The binder covered a mostly hydrophobic patch on the transcriptional regulator MraZ from the Microgenomates group. Helices and strands of the target supplied leucines and aromatic side chains to this surface, and charged residues bordered it.

Target sequence: MSRTGSPTAFIGRYYHALEQKGRLSIPALFRPAFGPTAVITRGLDGCLFLLPLKVWDQLVQTTSRLPLTQKRARAWVRLLANHASLVSFDRLGRIQLPDYLRETARLRKQVTIVGSLDRLEIWDATRYRDYLRETEAQAETIAESLTEVHES

Starting design, a 65-residue minibinder: SIVEALRNSPPLSFSAMVWLFRFLVLEAEDDEDEEENEELTRAFLEIAKDFPPEKQEAFRRLVAQ

This is the structural model for those sequences.
Amino acid sequence: MSRTGSPTAFIGRYYHALEQKGRLSIPALFRPAFGPTAVITRGLDGCLFLLPLKVWDQLVQTTSRLPLTQKRARAWVRLLANHASLVSFDRLGRIQLPDYLRETARLRKQVTIVGSLDRLEIWDATRYRDYLRETEAQAETIAESLTEVHES
Amino acid sequence: SIVEALRNSPPLSFSAMVWLFRFLVLEAEDDEDEEENEELTRAFLEIAKDFPPEKQEAFRRLVAQ
């Protein structure tokens, strides 16, 4: 029963509450993948991304090659420079979410932490539930279409 | 050009590639050049070929939106 054969990908859903000063506990099983620091930034669909430094460094390397004479490249650089923040894990495995990012993601008390393979996503729990409901309805519609075709 | 920068950059993870594509192409402002959008999309489709087939398919679905 080797524990070393377990997946190292970020998977699963975890329900947490914001603590005082915007602190958020990160599930302990993910902490080895982050080490002592990570990057928190504005994500897609209204969530936050919590990125390992390795993933962040790859984005920075690509970003540094973009031609700043082009409008969309400048917009991308501004997104990264204005929204990303280094965060450290405290002794209890918590990170402190910057006020601006909590406001951008409209986080309230209840938070859902979602594994997304190479990163964690941090969502307002109500908004994530609504997102899942909408996404599951779309997936069920597609699956029902495919099932009908194969079964007919 | 952005296309040359992408081609000459170290590999990105699939999630990072999708994030960059969504920002540069799908969420670009209305007045962006449509020809440039098509050129970037082709470049991202080439990058996607380095991923497993199920991820390639997921990306193609995103592009078709």

At the start, the binder's second helix laid Trp19, Leu20 and Phe23 against the patch around target Trp76. Its first helix lay along target Arg65 to Pro67, and an acidic loop faced target Lys71 and Arg72. All structures and outcomes here were computed, and none was measured. Each step mutated the best design so far, called the reference, and was compared with it.

## Step 1: I2H

I2H, in the first helix, scored below the reference. Ile2 had rested against target Pro67, Gln70 and Arg72, whereas histidine touched Leu66 and Pro67. New contacts elsewhere, including binder Leu6 with target Leu66, did not compensate. The flat, polar ring probably fitted this spot less well than a branched aliphatic chain.

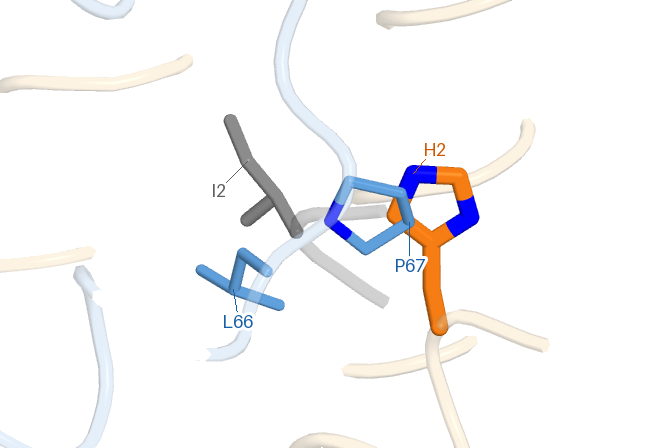
I2H near target Leu66 and Pro67, with the old binder laid onto the new pose, the old side chain gray, the new one orange and target residues blue. Dashes in these pictures mark polar contacts in a single prediction; the text counts only contacts that most of the models share.

## Step 2: A16Q and F23D

Together, A16Q and F23D in the second helix caused a large predicted loss. Ala16 had touched target Leu59, and Phe23 had covered Ala75, Trp76 and Leu79. The variant could not be placed reliably on the target. Putting a charge against that hydrophobic surface was a plausible cause, although the glutamine may have contributed.

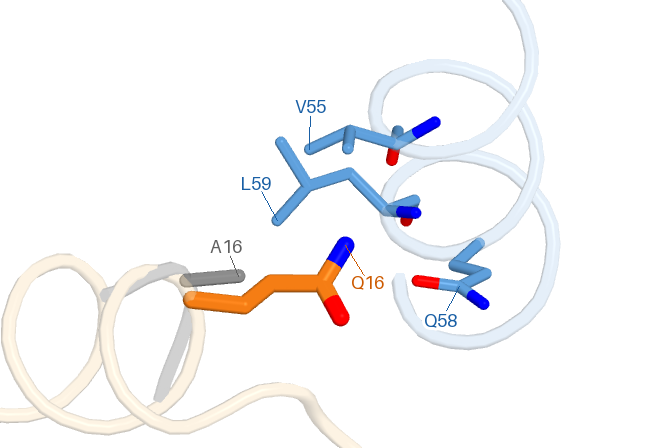
A16Q beside target Val55, Gln58 and Leu59, with the variant laid onto the earlier design's pose.

## Step 3: S13N and E32D

With the loop mutations S13N and E32D, the design was predicted to bind worse. Asn13 preserved the hydrogen bond to target Asp118, but Asp32 lost the glutamate's packing and salt bridge with Arg72, perhaps because it was one carbon shorter. Binder Leu12 also left target Leu59.

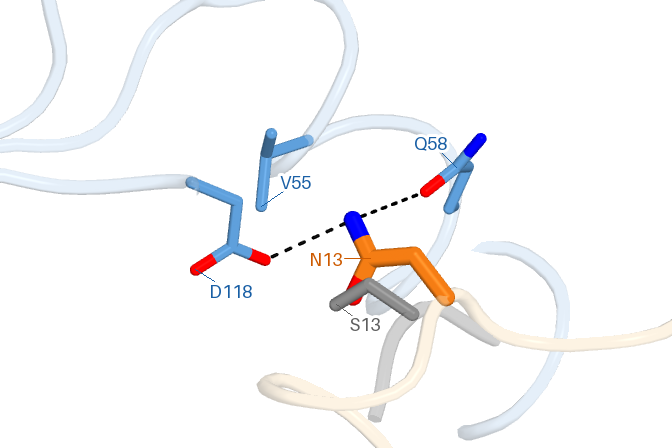
S13N with target Val55, Gln58 and Asp118.

## Step 4: S15G and K55H

S15G in the second helix and K55H in the fourth brought a predicted gain, and both were carried forward. Ser15 had hydrogen-bonded to target Asp118, while Gly15 used its backbone to bond with both Asp118 and Arg119. Target Asp118 also gained a bond from the backbone of binder Ala16 and packing from Ser13, suggesting that glycine let the helix sit closer. His55 settled against target Leu117, which lysine had only grazed, so either mutation could have helped.

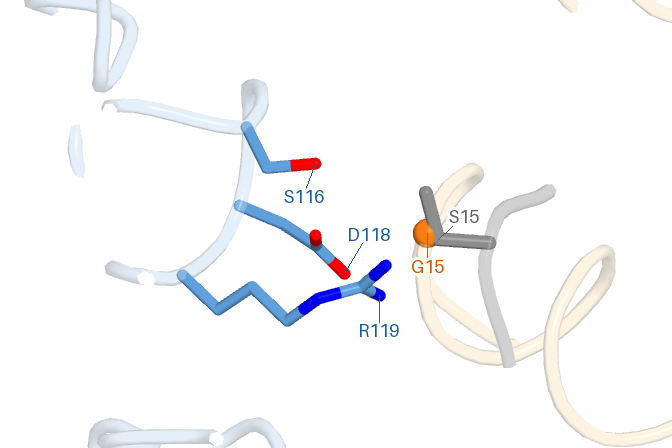
S15G beside target Ser116, Asp118 and Arg119.

## Step 5: P10N

P10N, in the loop after the first helix, scored about level with the reference and was not kept. Proline had leaned on target Gln61, and asparagine only brushed Gln61 and Thr62. That packing apparently mattered little.

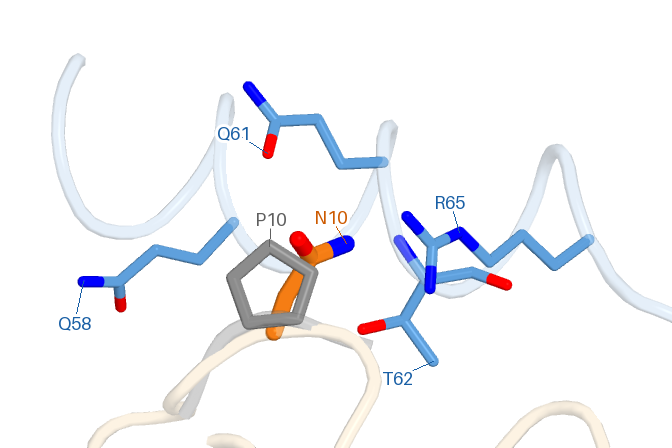
P10N with target Gln58, Gln61, Thr62 and Arg65.

## Step 6: S1Q and L24Y

Combining S1Q at the N terminus with L24Y in the second helix gave a predicted loss. Position 1 stayed marginal to the interface. Tyr24 retained leucine's packing and backbone hydrogen bond with target Arg72 and also reached Ala73. Binder Ser9 gained a bond to target Arg65, but Ile2 came away from Pro67, Gln70 and Arg72, which may have outweighed the additions.

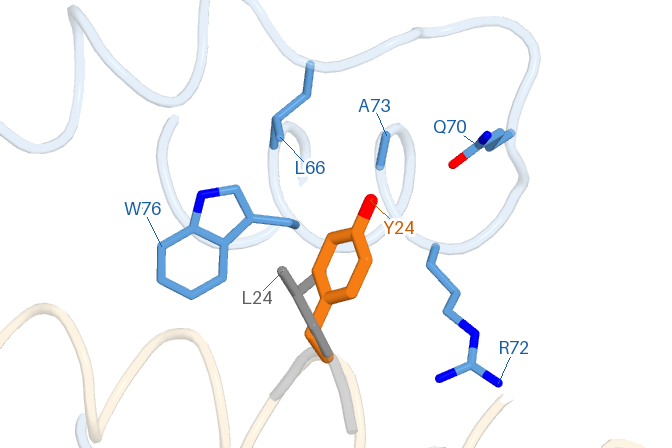
L24Y among target Leu66, Gln70, Arg72, Ala73 and Trp76.

## Step 7: N8E and L45A

N8E in the first helix and L45A in the third left predicted binding about the same, and the reference stood. The backbone hydrogen bond from position 8 to target Arg65 faded to a light touch, even though glutamate offered a complementary charge. Position 45 had no lasting target contact with either side chain.

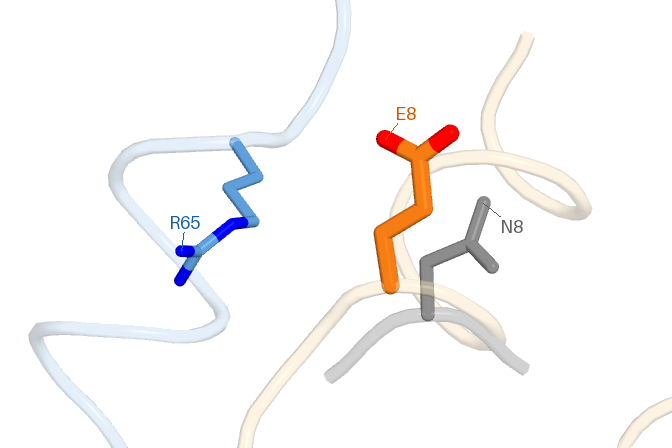
N8E next to target Arg65.

## Step 8: G15S and N37D

The reversion G15S, paired with N37D in the third helix, scored below the reference. Asp37 turned a hydrogen bond with target Arg72 into a salt bridge, while Ile2 lost contact with that arginine. Ser15 only skimmed target Asp118 and Arg119, and the backbone bonds from binder positions 15 and 16 disappeared. The new charge pair seemingly could not offset these losses.

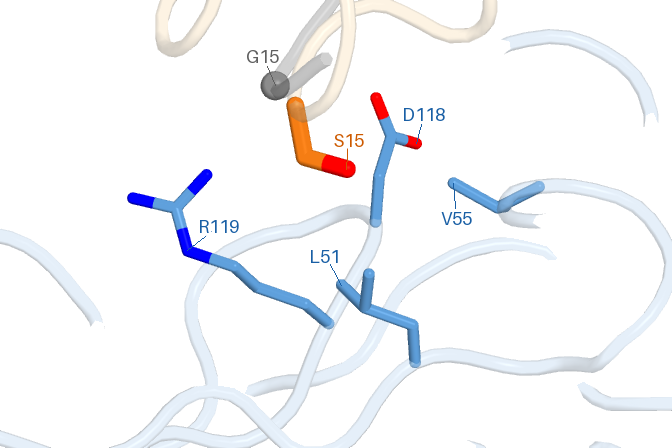
G15S with target Leu51, Val55, Asp118 and Arg119.

## Step 9: S9G

The loop mutation S9G made no clear difference to predicted binding and was set aside. Glycine gave up serine's packing against target Thr62, while binder Pro10 picked up Gln58. The serine side chain appeared dispensable.

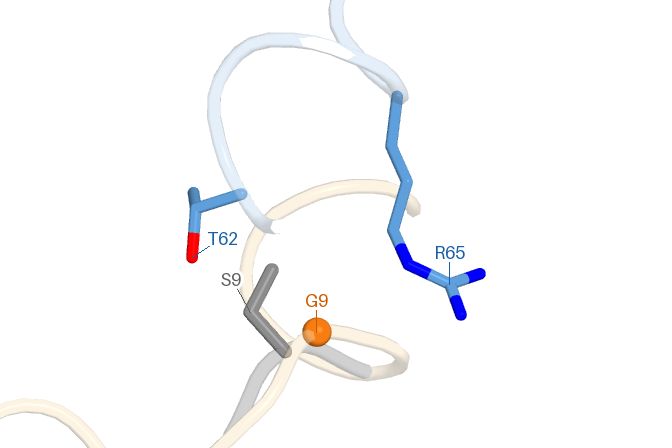
S9G near target Thr62 and Arg65.

## Step 10: N8S and L12F

A design with N8S in the first helix and L12F in the following loop was predicted to bind worse. Ser8 kept the backbone hydrogen bond to target Arg65. Leu12 had lain against target Gln58 and Leu59, but phenylalanine rested on Thr62, hinting that the larger ring could not occupy the same space.

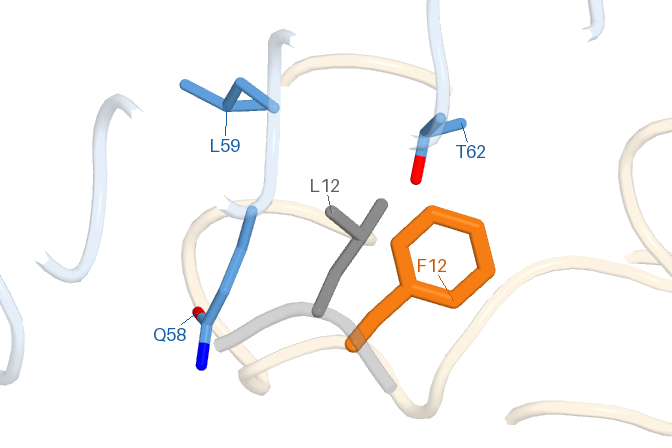
L12F with target Gln58, Leu59 and Thr62.

## Step 11: I2V and A16G

I2V and A16G, which shortened side chains in the first two helices, scored far below the reference. Val2 held on to target Pro67 but lost Gln70 and Arg72. Gly16 lost alanine's packing on target Leu59 and its backbone bond to Asp118, although Ser13 gained a backbone bond to Gln58. Both sites thus lost contact, and consecutive glycines at 15 and 16 may also have loosened the helix.

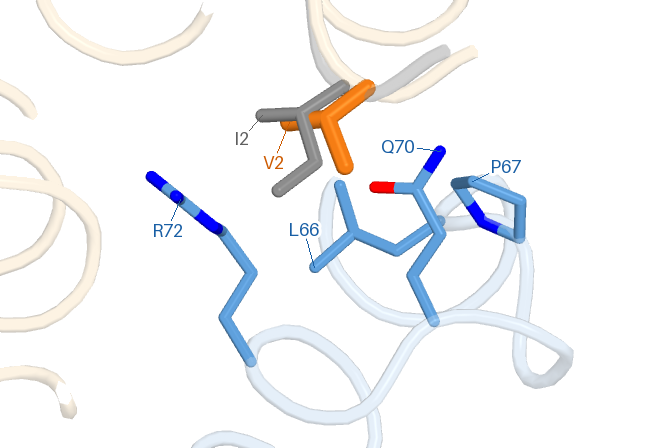
I2V beside target Leu66, Pro67, Gln70 and Arg72.

## Step 12: G15S and A16I

The neighbouring mutations G15S and A16I produced a predicted loss. Ser15 still hydrogen-bonded to target Asp118 and Arg119, but Ile16 touched Val55 in place of Leu59 and made no backbone bond to Asp118. Binder Leu12 lost target Leu59, and Trp19 lost Leu79. The added bulk may have shifted how the helix sat.

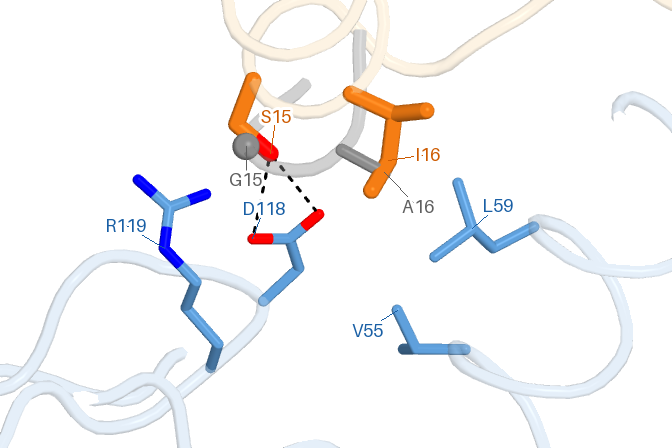
A16I and G15S with target Val55, Leu59, Asp118 and Arg119.

## Step 13: F23Q

On its own, F23Q was predicted to bind far worse. Without the ring that had covered target Ala75, Trp76 and Leu79, no dependable binding arrangement emerged. This agreed with step 2 and suggested that the site needed a large nonpolar side chain, since even an uncharged polar one was not tolerated.

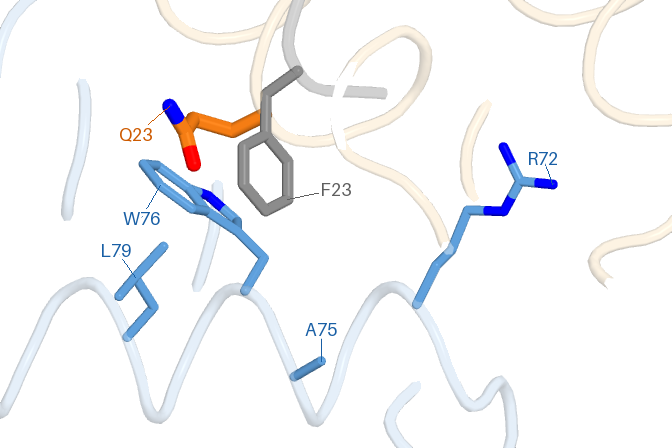
F23Q facing target Arg72, Ala75, Trp76 and Leu79.

## Step 14: L12F

L12F, this time alone, scored below the reference. Leucine's contacts with target Gln58 and Leu59 dwindled to a faint touch on Gln58. This mutation could therefore account for the loss in step 10, probably because the rigid ring fitted poorly against the target helix.

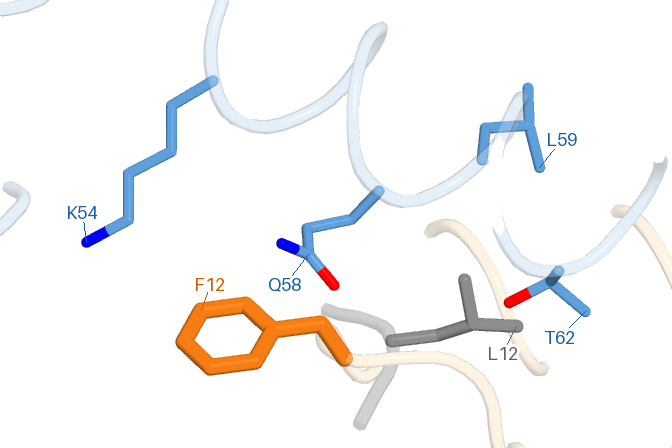
L12F near target Lys54, Gln58, Leu59 and Thr62.

## Step 15: A16N and D31E

With A16N in the second helix and D31E in the acidic loop, the design was predicted to bind better and became the reference. Asn16 still touched target Leu59 and traded alanine's backbone bond with Asp118 for hydrogen bonds to Gln58, Arg119 and the backbone of Val55. Binder Ser13 gained a backbone bond to target Gln58, Leu20 replaced Leu12 against target Leu59, and Trp19 lost Leu79.

Neither Asp31 nor Glu31 held a steady target contact in this comparison. The asparagine amide, able to both donate and accept hydrogen bonds, was the likelier source of the gain, though it was not tested alone.

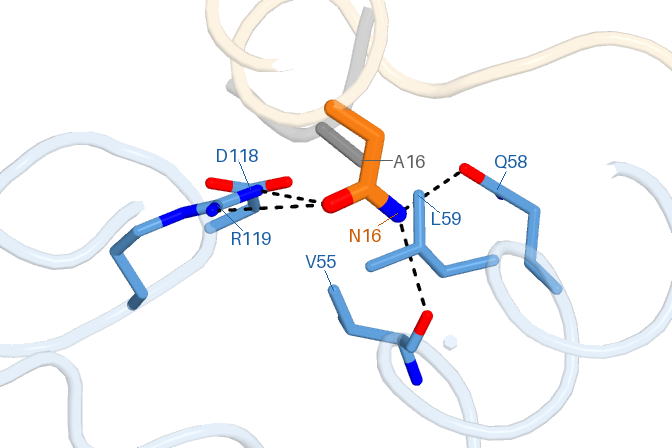
A16N among target Val55, Gln58, Leu59, Asp118 and Arg119.

## Step 16: N16M and L20F

N16M and L20F, both in the second helix, led to a predicted loss. Met16 reached target Phe49, Leu51, Val55 and Leu59, while Phe20 kept Trp76 and exchanged Leu59 for Thr62 and Leu66. Binder Gly15 regained a backbone bond to target Asp118, but the hydrogen bonds of Asn16 vanished, as did the one from Ser13 to target Gln58. Broader hydrophobic contact apparently did not replace that polar network.

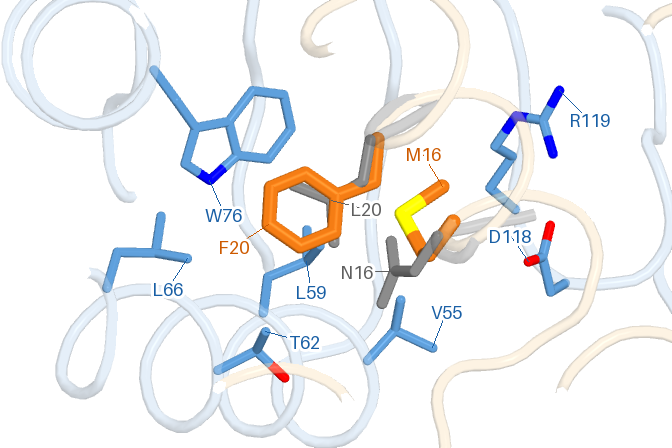
N16M and L20F with target Val55, Leu59, Thr62, Leu66 and Trp76.

## Step 17: P11S and N16I

The loop mutation P11S, combined with N16I, scored far below the reference. Ile16 lay against target Val55 and Leu59 but could not reproduce the amide's hydrogen bonds. Target Gln58 also lost its bonds to the binder backbone at positions 11 and 13. Removing proline may have added to the cost by making the loop more flexible.

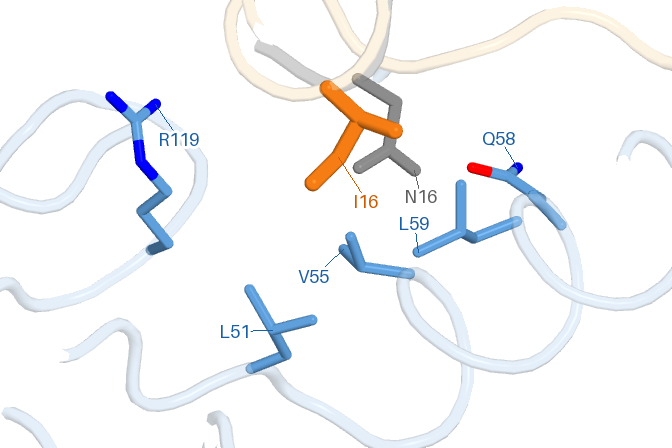
N16I beside target Leu51, Val55, Gln58, Leu59 and Arg119.

## Step 18: I2Q and L40W

Predicted binding was essentially unchanged by I2Q and the third-helix mutation L40W, and neither was retained. Gln2 barely reached target Gln70. Leu40 had touched only target Arg72, whereas Trp40 also spread over Leu66, Pro67 and Gln70 and hydrogen-bonded to Gln70. Tryptophan took over the surface that Ile2 had vacated, so opposing effects may have cancelled.

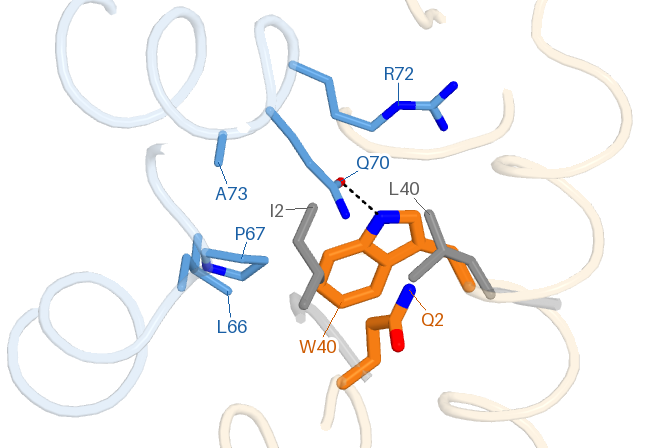
L40W and I2Q with target Leu66, Pro67, Gln70, Arg72 and Ala73.

## Step 19: E36P

E36P, in the loop just before the third helix, scored above the reference and was kept. Glu36 had packed and formed a salt bridge with target Arg72, while proline made no persistent target contact. Binder Asp30 now paired with Arg72, Pro10 met target Gln61, and the Gly15 backbone bonded to Asp118. Proline may have acted indirectly, restricting the loop to a shape that suited the target.

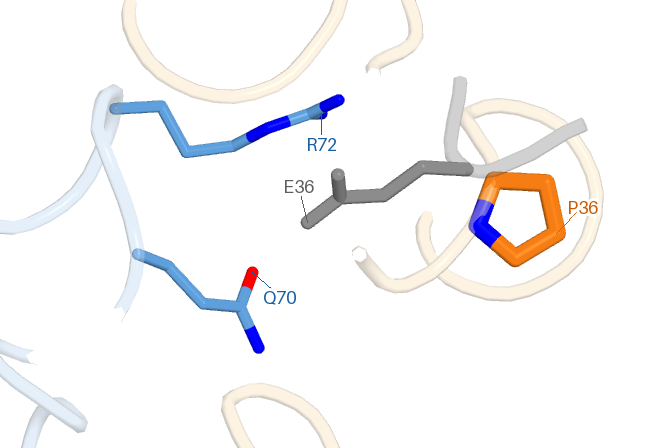
E36P near target Gln70 and Arg72.

## The resulting design

The best design came from step 19. It carried S15G, A16N, D31E, E36P and K55H, had a confidently modelled interface, and was predicted to bind far better than the start.

Final sequence: SIVEALRNSPPLSFGNMVWLFRFLVLEAEDEEDEEPNEELTRAFLEIAKDFPPEHQEAFRRLVAQ

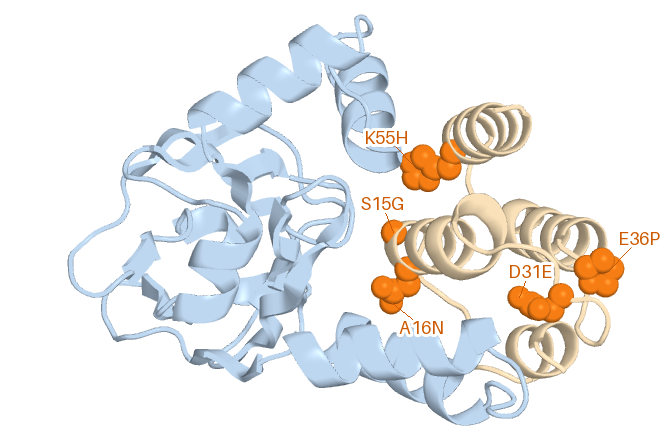
The whole final complex, with the target pale blue, the binder pale orange and side chains that differ from the start as orange spheres.

## What the target wanted from a binder

The predictions favored a hydrophobic face on the second helix, with Trp19, Leu20 and Phe23 gathered around target Trp76. The evidence was strongest at Phe23, where both variants with a polar replacement suffered large predicted losses. Trp19 was never varied, nor was Arg22, which paired with target Asp45.

Near the start of that helix, the favored designs used glycine at 15 and asparagine at 16 to hydrogen-bond with the target around Val55, Asp118 and Arg119, with His55 against nearby target Leu117. Variants with serine restored at 15, or with glycine, isoleucine or methionine at 16, scored lower, although each carried a second mutation.

At the edges, the predictions preferred leucine to phenylalanine at position 12, and nonpolar cover for target Pro67, Gln70 and Arg72, supplied by Ile2 or about equally by Trp40. They also favored an acidic loop facing target Lys71 and Arg72, where Asp30, Glu31 and Glu34 made the final salt bridges, with proline at 36. Extra bulk or charge pairs were best avoided when they came at the cost of existing packing or hydrogen bonds.